# A nanobody against a MaoC-like protein

The target is a MaoC-like domain-containing protein from Gemmataceae, possibly one domain of a larger chain.

Target sequence: MSDETLDFEELDIGREWVSGERVVLADDVGAFADLTGDRNPVHLDPEFARTTPFRRCIAHGLLGLGLAGGLVWDALPVRPVALLGLREWNFRAPIFLGDVIRTRVTVQEKELQGRGRRGVVAWRVEILSQDGRVVQEGVMTMLIPTARRVANGQTTADAA

Starting nanobody: QVQLQESGGGLVQAGGSLRLSCAASGSISRFDTMDWDRQAPGKQRELVATIFSNGSTDYADSVKGRFTISRDNAKNTVYLQMNSLKPEDTAVYYCNAHELLGYYDFNAYWGQGTQVTVSS

This is the structural model for those sequences.
């Protein structure tokens, strides 16, 4: 059980956190296909996948990104208000069914906006497989509560 | 530049056994998959068995229970133990490997093949 919740001001550039592990299951891939309509047989059909150099099914790239969002949320020492954007997200290697992934999240940049009312953090996010291979990586930008905004009683999303 | 060389093929009676070897000129730990394929005269090449980097294996239905793929990283060698051989197993057997360089980016390596002939 963790009670550590930090403000924007307490985040040091270069500091990192690592999430817990997540096994990527065939059921996850099936659910993502049902939800999104992406039924490419490389994800769903083992006989088709055997015809590819992978020799087995791979997870959707976007499923990996989606799972990373959840892993990042649970790893971070802050309660983000909103995901604002993605920058330079790269798919470096496939995620195979049965792989165990986790995320490493690093404070890359931080910026106060709106005369200090908006704390924007750029997080370097790396998705790691069980053997330490980086399978995806990029930057997630997030709105993080600031001490000034907390002191003013505004703790909800601020689109301005 | 890794080269793959198969050996262990030959003539065998139905019901017999052979063990094929695929020796690599370098480390096989870099490969994400190593496969045995086969091609009979007039037929398309078919995937017979795969061993993955995590040690798990997969087999074609036609050989499941009779063939076993394994590897010895110290000897940089992959094996195919073939038991209960049938005339329909007659083919040239090829060792293949794939090294993952990135997303949908692979080096592929092929052996020259070794003949297996199963007489009735």
């Amino acid at each position: 059980m963790s009670d550590e919740t930090l403000d924007f001001e307490e985040l040091d550039i270069g500091r990192e956190w690592v999430s817990g592990e997540r096994v990527v299951l065939a059921d996850d891939v099936g659910a993502f296909a049902d939800l999104t309509g992406d039924r490419n047989p490389v994800h769903l059909d083992p006989e088709f996948a055997r015809t590819t150099p992978f020799r087995r099914c791979i997870a959707h790239g976007l499923l990996g990104l989606g799972l990373a969002g959840g892993l990042v949320w649970d790893a971070l020492p802050v309660r983000p208000v909103a995901l604002l954007g993605l920058r330079e997200w790269n798919f470096r290697a496939p995620i195979f069914l049965g792989d165990v992934i986790r995320t490493r999240v690093t404070v890359q940049e931080k910026e106060l906006q709106g005369r200090g009312r908006r704390g924007v953090v750029a997080w370097r996010v790396e998705i790691l497989s069980q053997d330490g291979r980086v399978v995806q990586e990029g930057v997630m930008t997030m709105l993080i509560p600031t001490a000034r905004r907390v002191a003013n009683g505004q703790t909800t999303a601020d689109a301005a | 530049q890794v080269q793959l060389q198969e050996s262990g093929g030959g003539l065998v009676q139905a019901g017999g056994s052979l063990r094929l070897s695929c020796a690599a000129s370098g480390s096989i730990s870099r490969f994400d998959t190593m496969d045995w394929d086969r091609q009979a005269p007039g037929k398309q090449r078919e995937l017979v068995a795969t061993i993955f980097s995590n040690g798990s294996t997969d087999y074609a239905d036609s050989v499941k229970g009779r063939f076993t793929i394994s590897r010895d990283n110290a000897k940089n060698t992959v094996y195919l133990q073939m038991n209960s051989l049938k005339p329909e197993d007659t083919a040239v057997y090829y060792c293949n490997a794939h090294e993952l360089l990135g997303y949908y980016d692979f080096n592929a390596y092929w052996g020259q093949g070794t003949q297996v002939t199963v007489s009735s």

The site is mostly loops. Target arginines R50, R55, R56, R92 and R133 lie among the nonpolar P53, F54, F91, A93, P94 and F96. Numbering is sequential along each chain, without an antibody scheme.

All structures and outcomes here are computed, and none is measured. Each variant is compared with the template, the best design up to that point. Mutations are always in the binder.

## F52L

In CDR2, F52 packs against target R55 and R56. F52L gives a large loss of predicted affinity. No reliable pose emerges; this arrangement may need a broad aromatic face against the arginines.

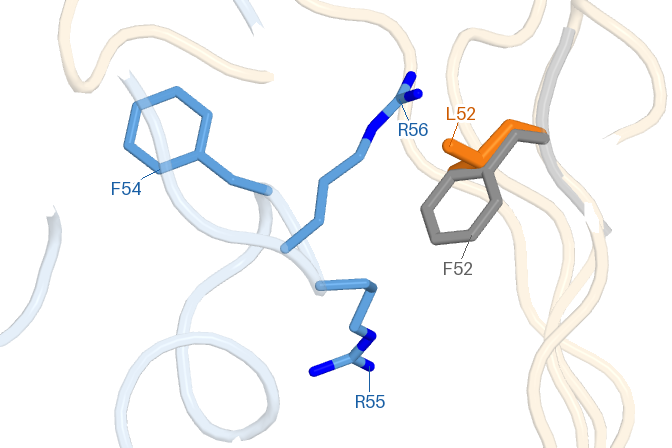
F52L laid onto the template's pose by target F54, R55 and R56, with the old side chain gray, the new orange and target residues blue. These views use one predicted model apiece and draw its polar contacts as dashes; the text follows the consensus of the predictions, so the two can differ.

## D32A

D32, in CDR1, forms a salt bridge with target R133. Should it become alanine, recognition is predicted to deteriorate. A32 makes no lasting contact, probably being too short to offer anything in place of the ion pair.

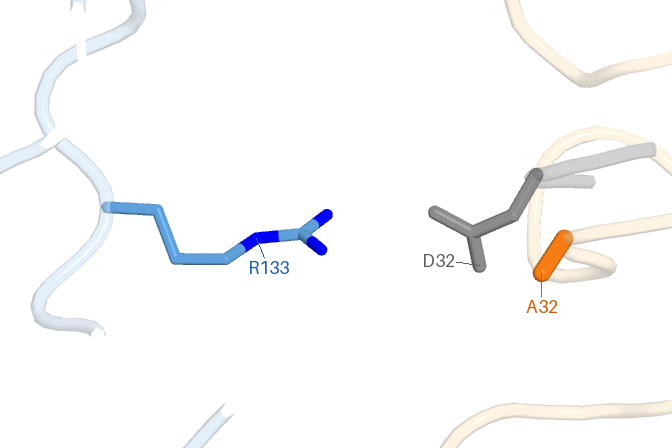
D32A beside target R133.

## F52H and F106Y

F52 lies against target R55 and R56, and F106, in CDR3, against P53 and F54. Carrying F52H and F106Y, the binder is predicted to interact far more weakly than the template. The pose becomes uncertain. Both rings gain polarity, which may spoil their packing, but their effects cannot be separated.

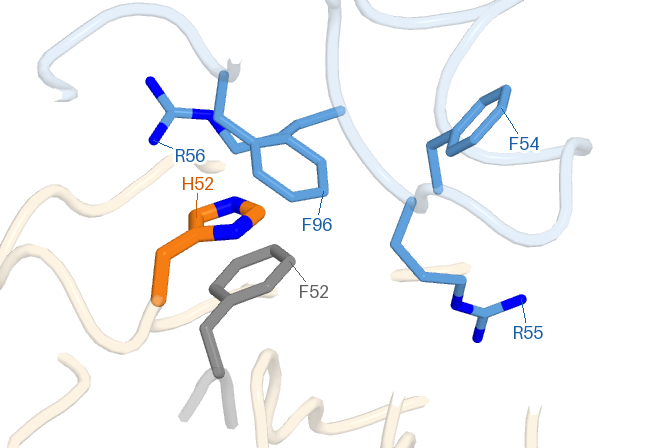
F52H with target F54, R55, R56 and F96.

## Y103F and Y104F

In CDR3, Y103 covers target F91, A93 and P94 and makes a backbone-to-backbone hydrogen bond with R92. Y104 rests on target F54 and I58. Y103F with Y104F lowers predicted affinity. F103 keeps its packing and adds I58, but the R92 bond goes and F104 disengages. Removing the hydroxyls apparently resettles the loop.

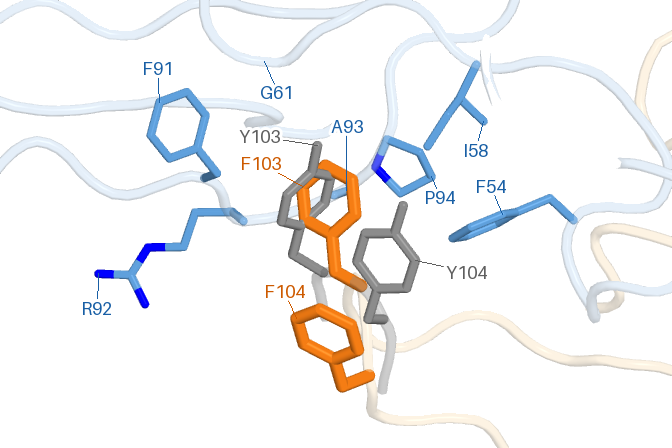
Y103F and Y104F near target F54, I58 and F91–P94.

## Y103L

Y103L alone replaces the ring lying on target F91, A93 and P94. Recognition is expected to continue about unaltered, and the template stays. L103 preserves that packing and the backbone bond to R92, suggesting that neither ring nor hydroxyl is essential here in this pose.

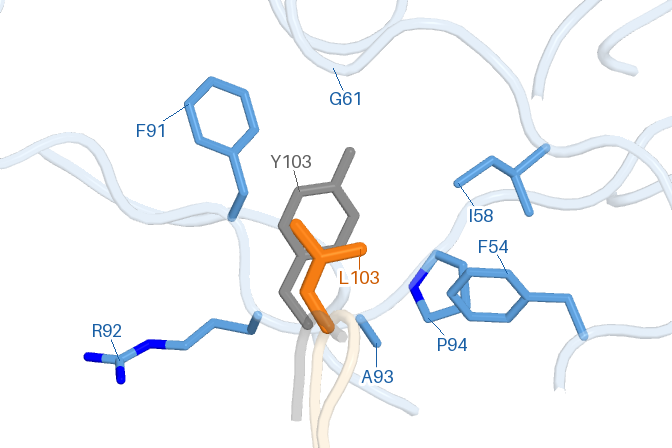
Y103L near target F54, I58 and F91–P94.

## D32L and A108R

D32 pairs with target R133, while A108, in CDR3, has no regular partner. With D32L and A108R, the modelled interaction is stronger, and this variant becomes the template.

L32 packs on target F54 and F96, and R108 sits near the like-charged R55. Binder D58 switches its salt bridge from target R50 to R56. Leucine plausibly repays the lost ion pair with nonpolar contact that alanine could not supply, although neither mutation is tested alone.

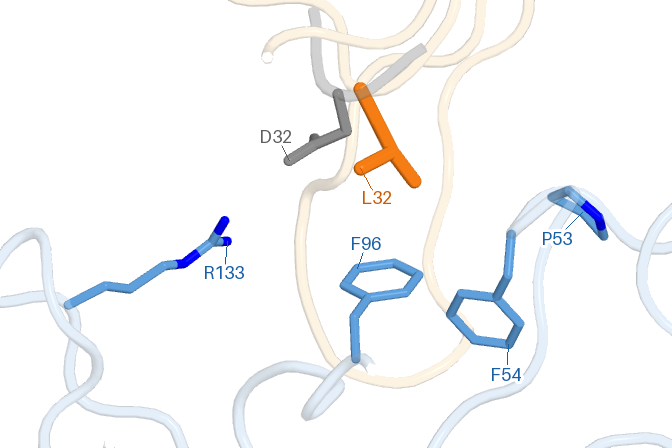
D32L among target P53, F54, F96 and R133.

## Y103F and Y104F with L32 and R108 present

Y103 now packs along target F91–P94, still bonded to R92, and Y104 touches F54 and I58. Changing both to phenylalanine again brings a predicted affinity loss. F103 lacks the R92 bond, and F104 retains only F54. Since position 103 earlier tolerated leucine, the hydroxyl of Y104 may be the one that matters.

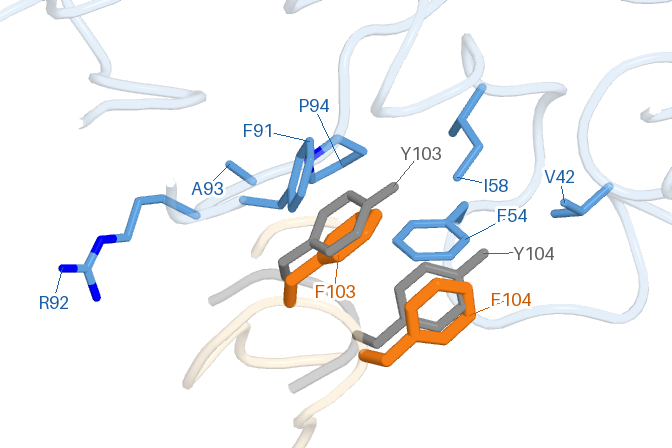
Y103F and Y104F near target F54, I58 and F91–P94.

## F52L and H98Q

F52 packs on target R55 and R56, and H98, in CDR3, on P53. Should F52L and H98Q be made together, recognition is predicted to improve. Both are carried forward.

The pose shifts. L52 contacts target R56 and F96, Q98 hydrogen-bonds to the P53 backbone, and framework D37 gains a salt bridge with R55. Binder Y104 now occupies the F91–P94 stretch. Leucine at 52 was costly in the starting design, so its acceptance probably depends on Q98, the previously adopted mutations, or both.

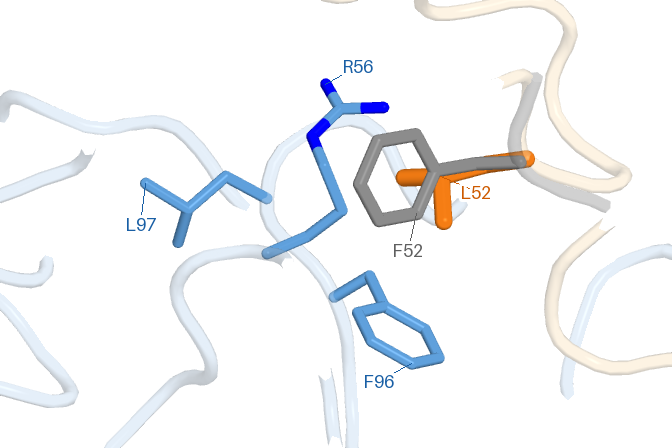
F52L near target R56, F96 and L97, with the old binder laid onto the new pose.

## S56I and Y104I

S56, in CDR2, hydrogen-bonds to target R56. Y104 spans F54 and F91–P94, with a backbone bond to R92. Carrying S56I and Y104I, the binder forms a much weaker predicted interaction. I56 merely packs on target G98, I104 keeps only F54, and neighboring CDR2 hydrogen bonds vanish. Losing either the serine hydroxyl or the long aromatic ring could be responsible.

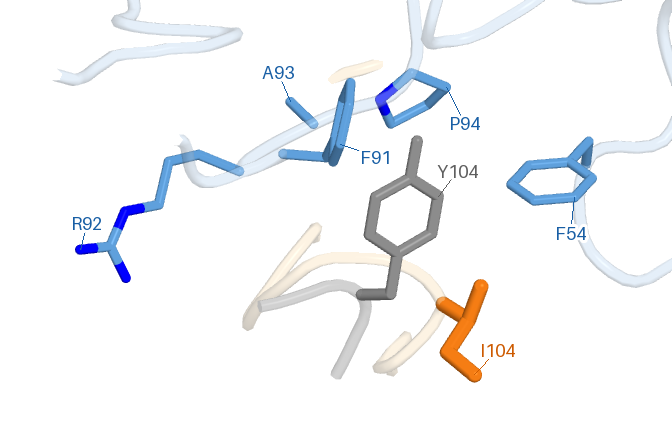
Y104I with target F54 and F91–P94.

## T33V

T33, in CDR1, only grazes target F54 and F96. T33V, which swaps a hydroxyl for a methyl, reduces predicted affinity. V33 does pack on F96, while binder N96 loses a hydrogen bond to target R55 and binder T50 gains one to R56. These contacts offer no clear explanation.

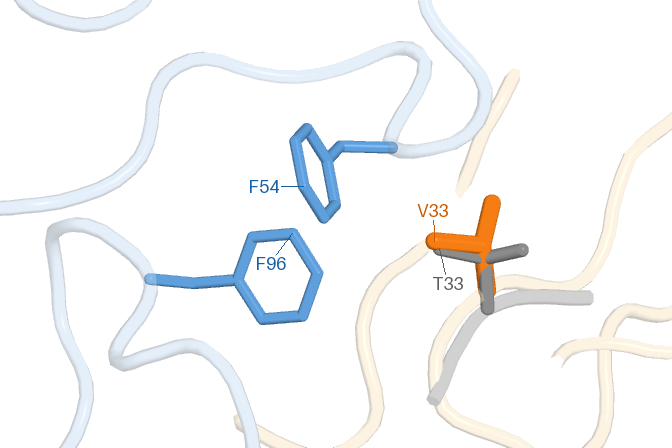
T33V beside target F54 and F96.

## D35G

D35, in CDR1, forms a salt bridge with target R55. Should it become glycine, recognition is expected to improve, and D35G joins the template.

G35 makes no lasting contact itself. Binder T50 now packs on target R55 and hydrogen-bonds to R56, and R108 bonds to the P53 backbone. With D37 already pairing with R55, the extra carboxylate may be worth less than the room its removal creates.

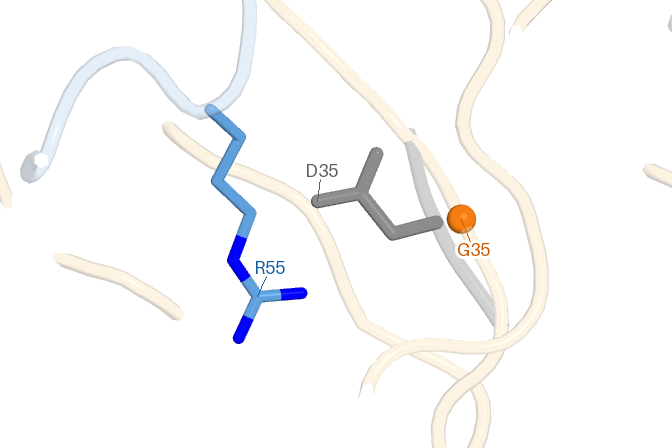
D35G beside target R55.

## D58N

D58, in CDR2, pairs with target R50 and packs on R56. The neutral D58N gives a far weaker modelled interaction. N58 keeps the packing but loses the salt bridge, and binder N54 slips from target L97 and G98. Because the shape hardly changes, charge is the likely cause.

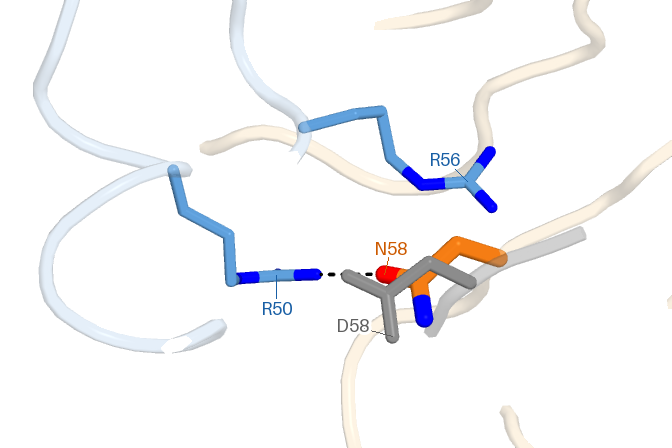
D58N with target R50 and R56.

## N54S and Y103Q

N54, in CDR2, packs on target G98 and hydrogen-bonds to D99 and the L97 backbone. Y103 packs on N90 and R92 and bonds to R92. N54S with Y103Q sharply lowers predicted affinity. S54 just brushes target Q130, while Q103 turns to F91, packing on it and bonding to its backbone. Both residues abandon their partners, so either may contribute.

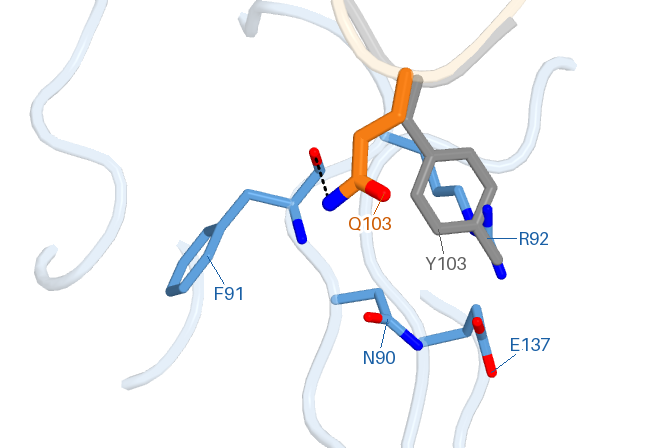
Y103Q near target N90, F91, R92 and E137.

## Q98R and L101P

Q98 bonds to the backbone of target P53, whereas L101, also in CDR3, makes no consistent contact. Should Q98R and L101P be made, recognition is predicted to deteriorate greatly. No dependable pose is found. Arginine adds positive charge near a cationic site and proline constrains the loop, either of which might disrupt the fit.

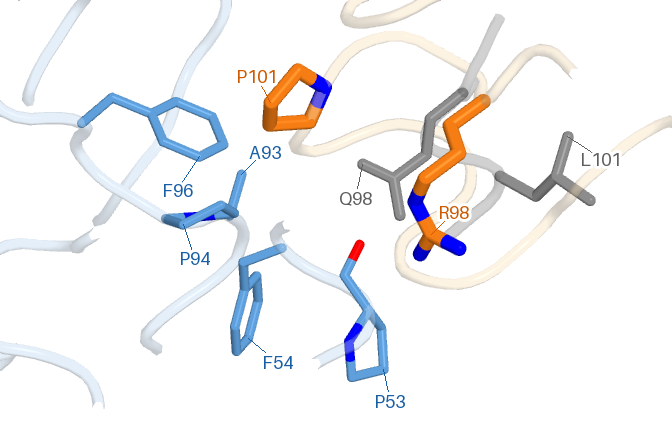
Q98R and L101P with target P53, F54, A93, P94 and F96.

## S29G

S29, in CDR1, lies just within reach of target D131 and R133. Carrying S29G, the binder roughly matches the template in predicted strength, and the mutation is not retained. G29 only skims D131, consistent with a peripheral position.

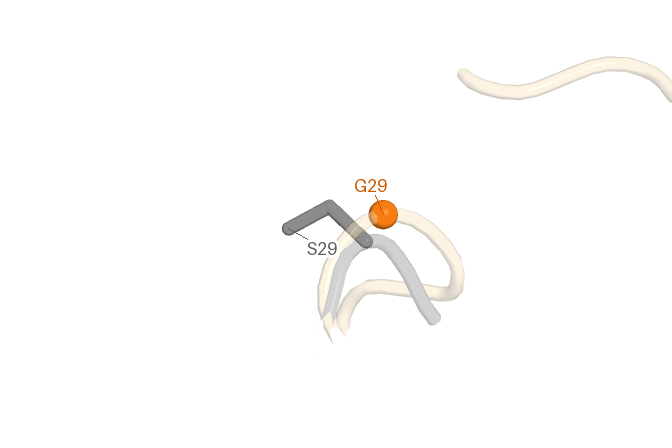
S29G, with no target residue close enough to be drawn.

## L32D and D58Q

L32 packs on target P94, F96 and R133, and D58 pairs with R50. L32D with D58Q causes a large predicted affinity loss. D32 touches only F96 and does not recover its original salt bridge, while Q58 keeps only the packing on R56. The result echoes D58N, though a carboxylate against a nonpolar patch may add to the cost.

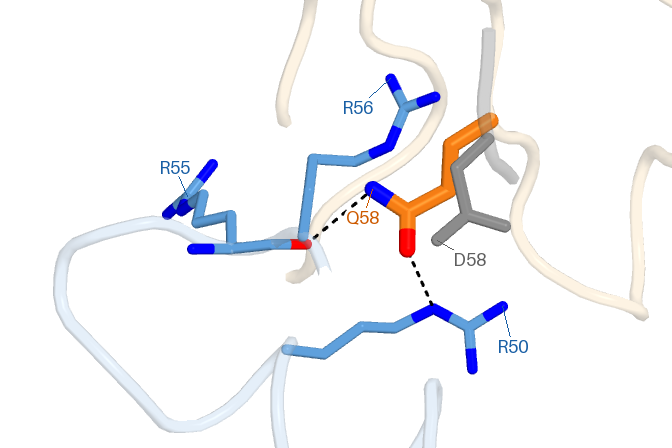
D58Q with target R50, R55 and R56.

## N54S and N107D

N54 engages target L97, G98 and D99, while N107, in CDR3, has no stable partner. With N54S and N107D, recognition is expected to weaken. D107 finds no partner either, and S54 scarcely reaches D99 and Q130. Serine is probably too short for asparagine's hydrogen bonds, although N107D cannot be excluded.

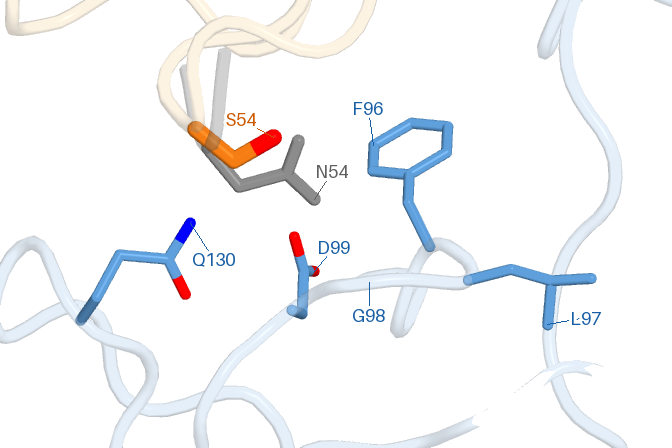
N54S near target F96–D99 and Q130.

## The resulting design

The best design carries D32L, D35G, F52L, H98Q and A108R. It has a confidently modelled interface and is predicted to bind far better than the starting nanobody.

Final sequence: QVQLQESGGGLVQAGGSLRLSCAASGSISRFLTMGWDRQAPGKQRELVATILSNGSTDYADSVKGRFTISRDNAKNTVYLQMNSLKPEDTAVYYCNAQELLGYYDFNRYWGQGTQVTVSS

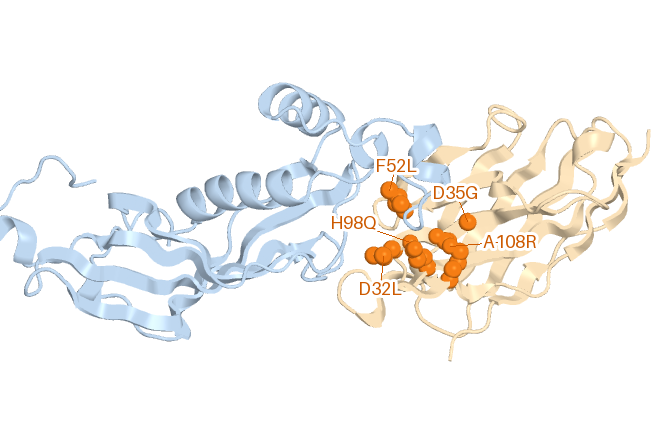
The final complex, with the target pale blue, the binder pale orange and side chains that differ from the start as orange spheres.

## What the target asks of a binder

The predictions favor nonpolar cover for target F54, P94 and F96, supplied by binder L32, L52, Y104 and F106. Y104 also bonds to the backbone of target R92 and A93, and every variant replacing it fares worse, though always alongside another mutation.

They favor selectively placed acids: binder D58 against target R50 and D37 against R55, with glycine preferred to aspartate at 35. Polar side chains of suitable reach complete the interface, with binder N54 at target L97–D99, S56 at R56, Y103 at R92 and Q98 at the P53 backbone.

They argue against neutralizing D58 or placing valine at 33 and, less certainly, against shortening N54, restoring aspartate at 32, or combining arginine at 98 with proline at 101. These preferences belong to the final pose: as F52L shows, a mutation's predicted value can depend on the residues around it.